Q: The target is the thiamin/hydroxymethyl pyrimidine-binding YkoF putative domain-containing protein from Petrotoga.

Target sequence: MLDGTNNETKKVCDFSCSMALYPLGTDDYVRIISDAIIKLRELKNIEITVGKMNTVVKGSKEDIFKAMNLITDEAQKRGSFALNITISNVCGLT

Starting nanobody: QVQLQESGGGLVQAGGSLRLSCAASGNTRSIFLMGWYRQAPGKEREFVAAIDDDDSTLYADSVKGRFTISRDNAKNTVYLQMNSLKPEDTAVYYCASNYAGYWGQGTQVTVSS

This is the structural model for those sequences.
Amino acid sequence: MLDGTNNETKKVCDFSCSMALYPLGTDDYVRIISDAIIKLRELKNIEITVGKMNTVVKGSKEDIFKAMNLITDEAQKRGSFALNITISNVCGLT
Amino acid sequence: QVQLQESGGGLVQAGGSLRLSCAASGNTRSIFLMGWYRQAPGKEREFVAAIDDDDSTLYADSVKGRFTISRDNAKNTVYLQMNSLKPEDTAVYYCASNYAGYWGQGTQVTVSS
Repeated sequence: MLDGTNNETKKVCDFSCSMALYPLGTDDYVRIISDAIIKLRELKNIEITVGKMNTVVKGSKEDIFKAMNLITDEAQKRGSFALNITISNVCGLT
Repeated sequence: QVQLQESGGGLVQAGGSLRLSCAASGNTRSIFLMGWYRQAPGKEREFVAAIDDDDSTLYADSVKGRFTISRDNAKNTVYLQMNSLKPEDTAVYYCASNYAGYWGQGTQVTVSS
């Protein structure tokens, strides 16, 4: 079983969460996404990187799930949406 | 990373016009969306207009037909032409990039009746 290279390089860290929000059936998608990100920035213990294809949030498990609740609550106010989420606990350089 | 600097605000009579500018500096290659928000005293910040890297534009209903967003890629600058101004347009106008990932300091627009 012992593969020292994998065990030695694999670290448990804070969680990272990639979120891609897709407002559906609306021309108002820029506003919806922007409003959600504005609310997300109010969270104190997360690191946020806004990209063209997604927004990556890094933080504790608790804070990552707070971020998911917040994004879905904000998007729900404006209509239908899809949200693609990937969560990882494996650290990497960002 | 990205710094945004607004200019062009001021005092104008109702029915008048102003043009706001937002100059971007720093890692401007990362910018895929530029836009404007505004915040009146005692109110939440609200979306005004945005333009993406394909020159597609989006406007809040309250400003459609009166405001025009445009950009000059060579200068990394976005403009907001505001025509037929109304007292309810009075606010601090903020430039924002990448779905509000970066903000400027804001510029005051005051429309008197």

A: Structures and outcomes alike are computed, not measured, with binding judged by how a prediction model scores each variant's interface.

Q: Numbering each chain sequentially, what does the binder mutation L58I in CDR2 do?

A: It ranks about the same, so the start remains the working design. I58 rests against target Y29 and V30, but the starting nanobody has no reliable pose for comparison.

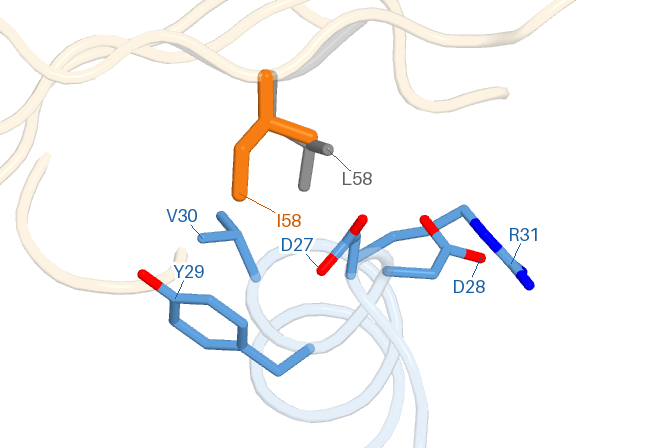
L58I near target Y29 and V30, with the old side chain gray, the new one orange and target residues blue. Each close-up shows one of several predicted models, with close polar atoms joined by dashes; the description keeps to bonds found in a majority of the models.

Q: What about L58I together with F32Q in CDR1 and Y99K in CDR3?

A: This trial ranks worse and is dropped. The nanobody cannot be placed with confidence, so contacts offer no explanation.

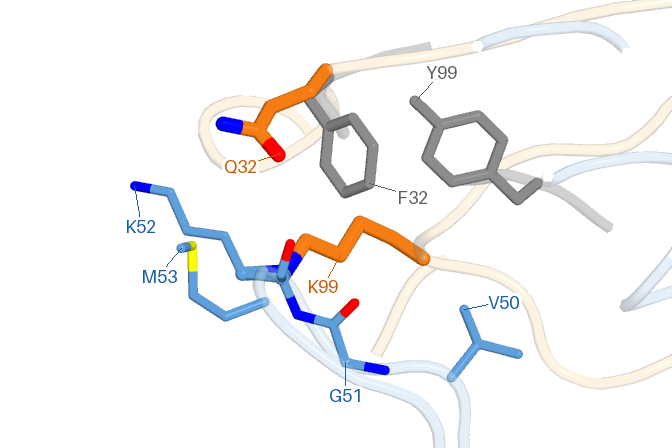
Y99K and F32Q with target V50 to M53, the old binder laid onto the new pose.

Q: And L58I with D53E in CDR2 and A100D in CDR3?

A: Predicted binding is essentially unchanged, and the start stays. Binder E53 and D100 form salt bridges with target K52 and R41, respectively, and I58 touches target Y29. Plausible charge pairs alone do not guarantee a gain.

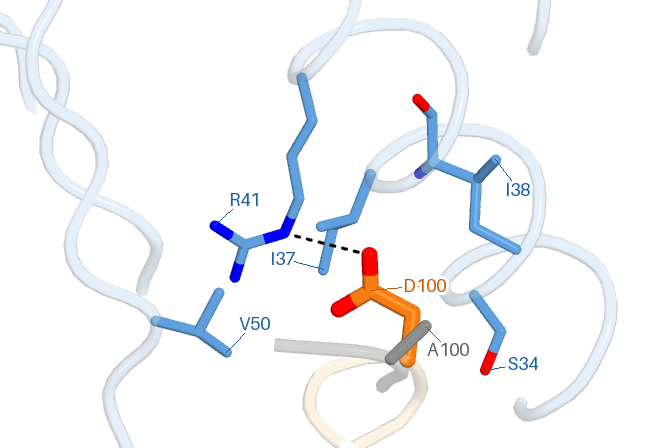
A100D with target S34, I37, I38 and R41.

Q: How does the combination of D54E and L58F in CDR2 with A100G fare?

A: It ranks far better and becomes the working design. The nanobody now has a defined pose: F58 lies against target Y29 and V30, and the G100 backbone hydrogen-bonds to target R41. Binder E54 has no consistent partner. This trial cannot divide the credit among the three mutations.

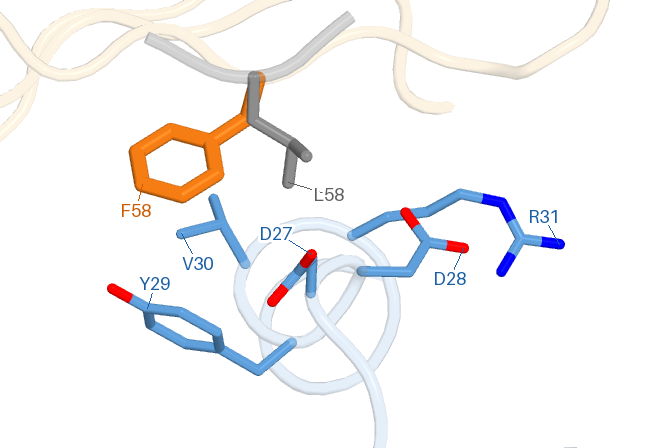
L58F beside target D27 to R31.

Q: What happens with F58E?

A: It is predicted to improve binding and is kept. Where the ring offered packing, E58 still touches target V30 and also hydrogen-bonds to the backbone of Y29, V30 and R31. These residues begin a helix, where exposed amide groups suit a carboxylate. That capping probably outweighs repulsion from nearby target D28.

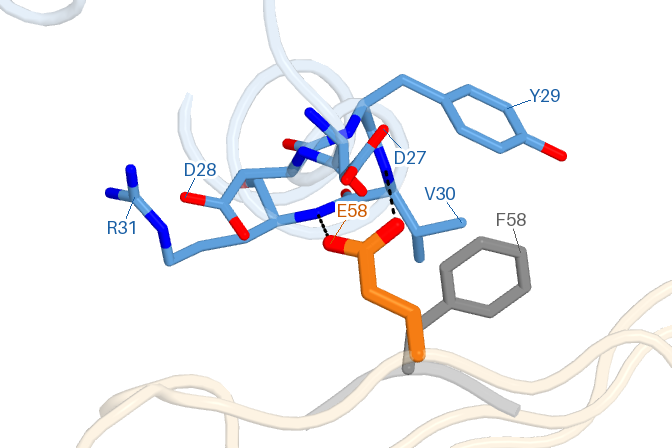
F58E beside target D28, Y29, V30 and R31.

Q: What does F32L do in CDR1?

A: It comes out far behind in the prediction, so F32 stays. Both side chains contact target G51 and K52, though binder Y99 loses its contact with target V30. A broad, flat ring may cover this glycine-containing loop better than branched leucine can.

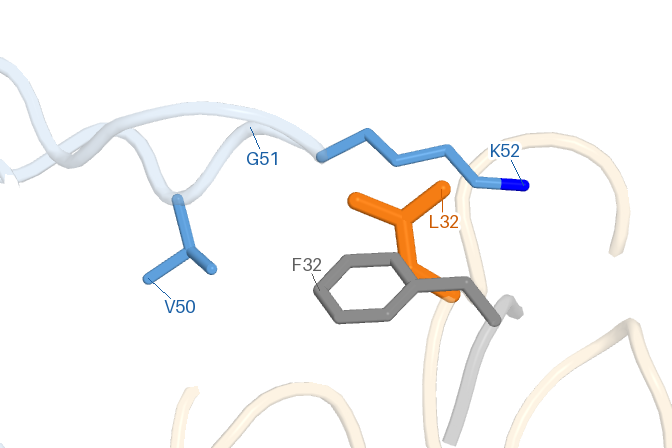
F32L with target V50, G51 and K52.

Q: Suppose Y59H in CDR2 is combined with Y99M and G101Y in CDR3?

A: The set ranks far worse and is discarded, with no dependable pose remaining. Binder Y59 and G101 only graze the target in the working design, whereas Y99 sits among target V30, I33, S34, I37 and V50. That makes Y99M a likely culprit, although it is not isolated.

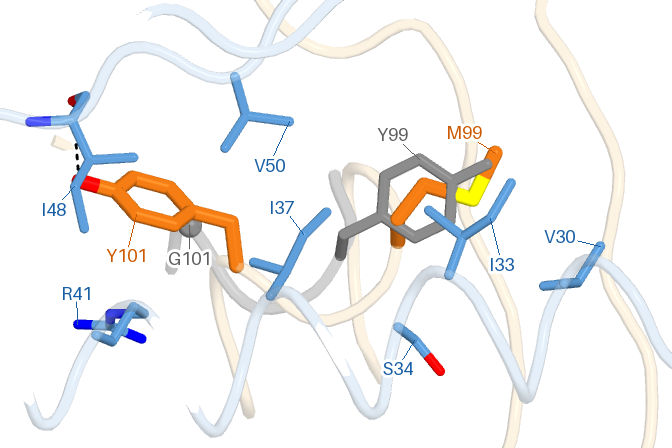
Y99M and G101Y with target I33, S34, I37, R41 and V50.

Q: What is the effect of D53R in CDR2?

A: It is expected to reduce affinity sharply and is not kept. Binder D53 forms a salt bridge with target K52, while arginine, positive like that lysine, finds no stable contact. The backbone hydrogen bonds from binder N98 and Y99 to target R41 also disappear.

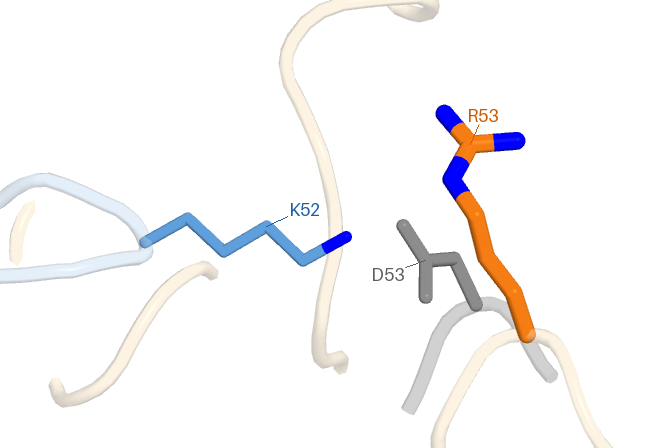
D53R with target K52.

Q: And G100W in CDR3?

A: It is inferior by the score, so G100 stays. Tryptophan keeps the backbone bond to target R41 and reaches target I38, but binder W103 loses I38, and N98 and Y99 lose their bonds to R41. The added bulk seems to unsettle its neighbors.

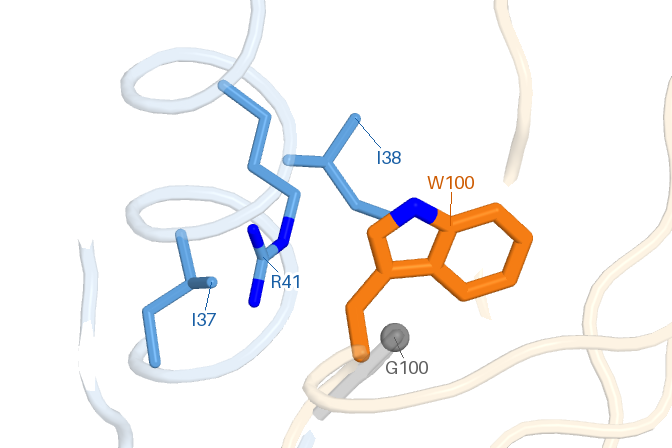
G100W with target I37, I38 and R41.

Q: How about M34I in CDR1?

A: It comes out ahead in the prediction and joins the working design. Neither side chain makes lasting contact with the target, but binder E54 gains a salt bridge to target K52. The effect may be indirect, through internal packing that positions the loops.

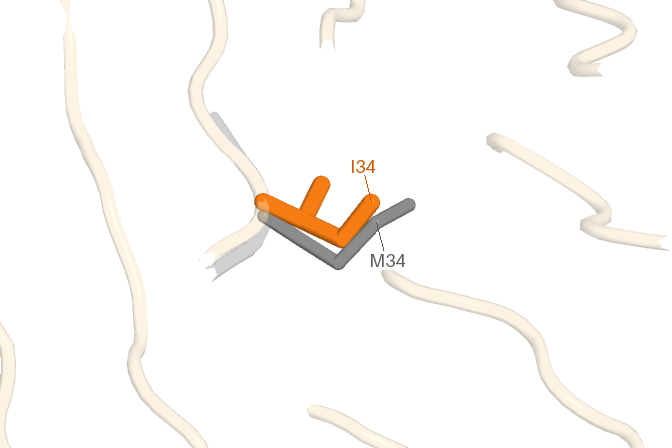
M34I, with no target residue near enough to be drawn.

Q: What does G100A do?

A: It ranks worse, and glycine is retained. Like tryptophan, alanine adds contact with target I38 while binder N98 loses its backbone bond to target R41. Even a methyl group appears to disturb the loop shape that glycine allows.

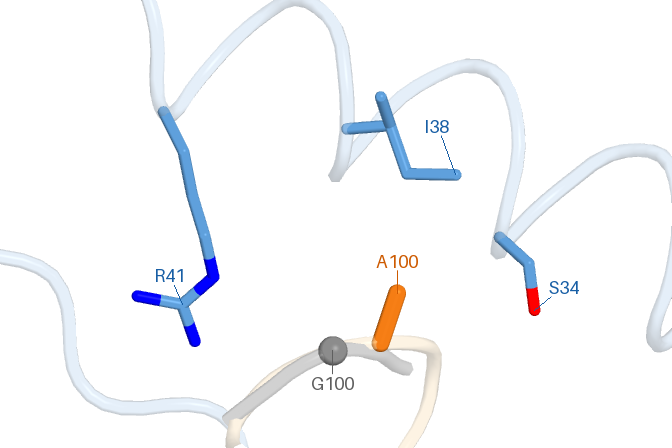
G100A with target S34, I38 and R41.

Q: How does F32L fare with I34 in the binder?

A: It is again predicted to impair binding greatly and is dropped. F32 lies across target V50, G51 and K52, whereas leucine merely brushes K52. Binder D53 and E54 both lose their salt bridges to that lysine, suggesting that the ring helps hold this patch together.

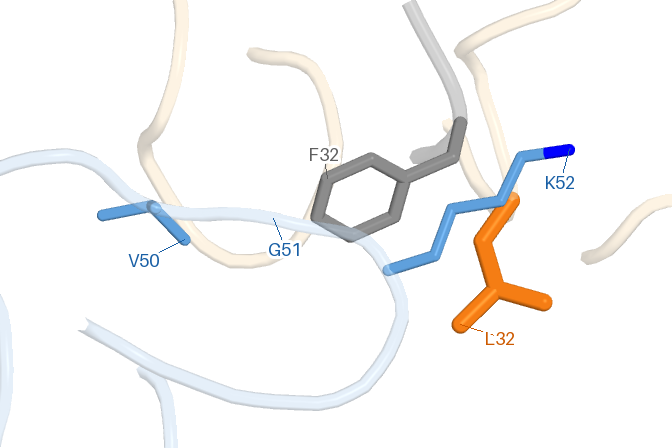
F32L beside target V50 to K52.

Q: What about the reversal E58F?

A: It comes out behind in the prediction, so E58 stays. Phenylalanine still meets target Y29 and V30, but its ring cannot accept the backbone hydrogen bonds, which supports the helix-capping interpretation.

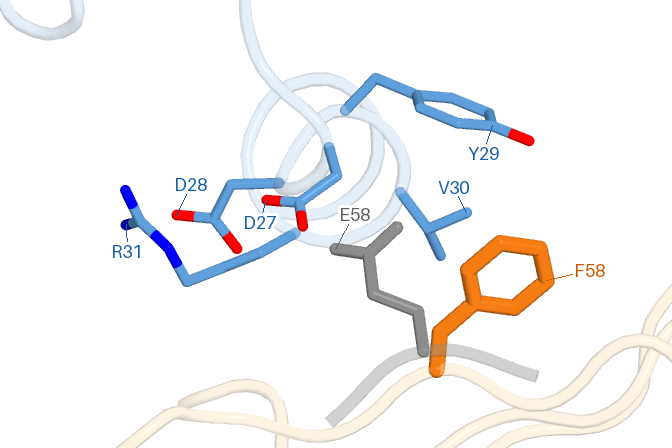
E58F beside target D27 to R31.

Q: And F32E?

A: It is far inferior by the score and is set aside. Glutamate touches target K52 but gives up V50 and G51, and binder E54 loses its salt bridge. A complementary charge seems a poor substitute for the ring's surface.

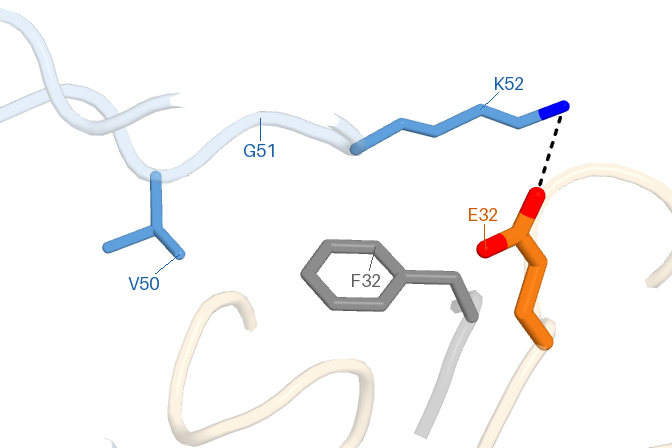
F32E with target V50, G51 and K52.

Q: What comes of E58K?

A: It is expected to reduce affinity greatly, so E58 remains. Lysine might seem suited to target D28, yet it only rests on Y29 and V30, without the backbone bonds. The partial positive charge at the start of the helix probably disfavors it further.

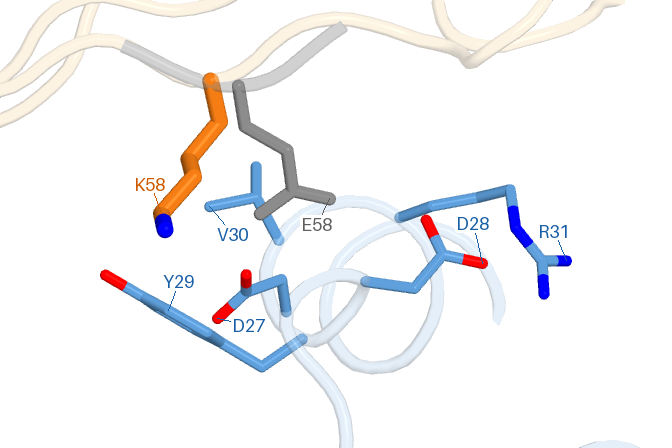
E58K beside target D28, Y29, V30 and R31.

Q: What does Y99R do in CDR3?

A: It is superior by the score and is carried forward. Arginine keeps tyrosine's contacts with target I33, S34 and I37 and the backbone bond to R41, trades V30 for V50, and hydrogen-bonds to S34, which binder Y37 releases. Its long stem and polar tip seem to suit this partly hydrophobic surface.

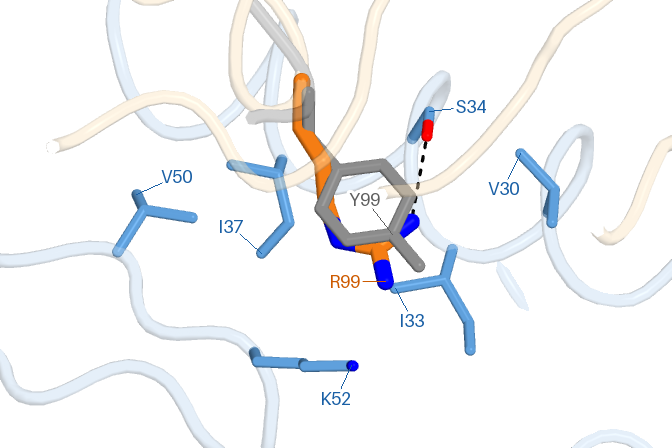
Y99R with target I33, S34, I37 and V50.

Q: And R99K?

A: It ranks far worse, so R99 stays. Of arginine's contacts, lysine keeps only the backbone bond to target R41. The pose shifts, and binder E58 loses its bonds to target Y29 and V30. Positive charge alone appears insufficient without arginine's reach and flat, hydrogen-bonding tip.

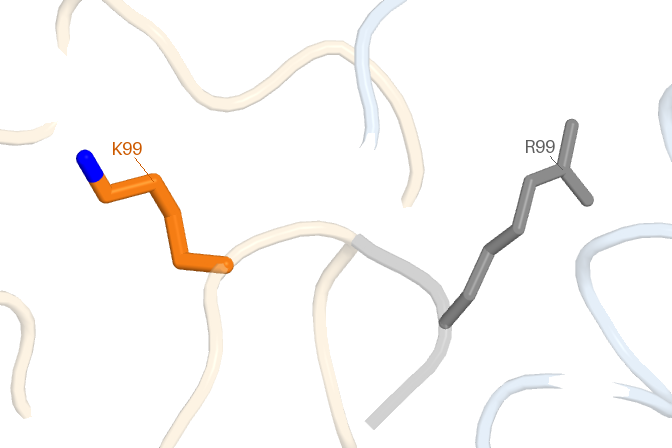
R99K, with the old binder laid onto the new pose and no target residue near enough to be drawn.

Q: Which design is best overall?

A: The one carrying M34I, D54E, L58E, Y99R and A100G. It ranks far better than the start, and its interface is predicted with confidence.

Its sequence: QVQLQESGGGLVQAGGSLRLSCAASGNTRSIFLIGWYRQAPGKEREFVAAIDDEDSTEYADSVKGRFTISRDNAKNTVYLQMNSLKPEDTAVYYCASNRGGYWGQGTQVTVSS

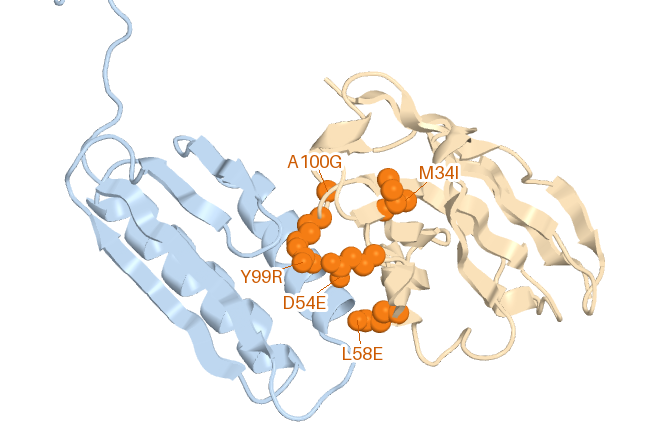
The whole final complex, with the target pale blue, the binder pale orange and side chains that differ from the start as orange spheres.

Q: What does this target want from a binder?

A: The predictions favor three anchors. One is glutamate at binder position 58, capping the target helix at Y29 to R31. Another is an aromatic F32 over target V50 to K52, with acidic D53 and E54 pairing with K52, though E54's own contribution is never isolated. The third is CDR3, where R99 lies along target I33, S34, I37 and V50, and the backbone of N98 to G100 bonds to target R41. Away from the contacts, isoleucine is favored over methionine at binder position 34.

The predictions disfavor leucine or glutamate at binder position 32, arginine at 53, phenylalanine and especially lysine at 58, lysine at 99, and alanine or tryptophan in place of glycine at 100.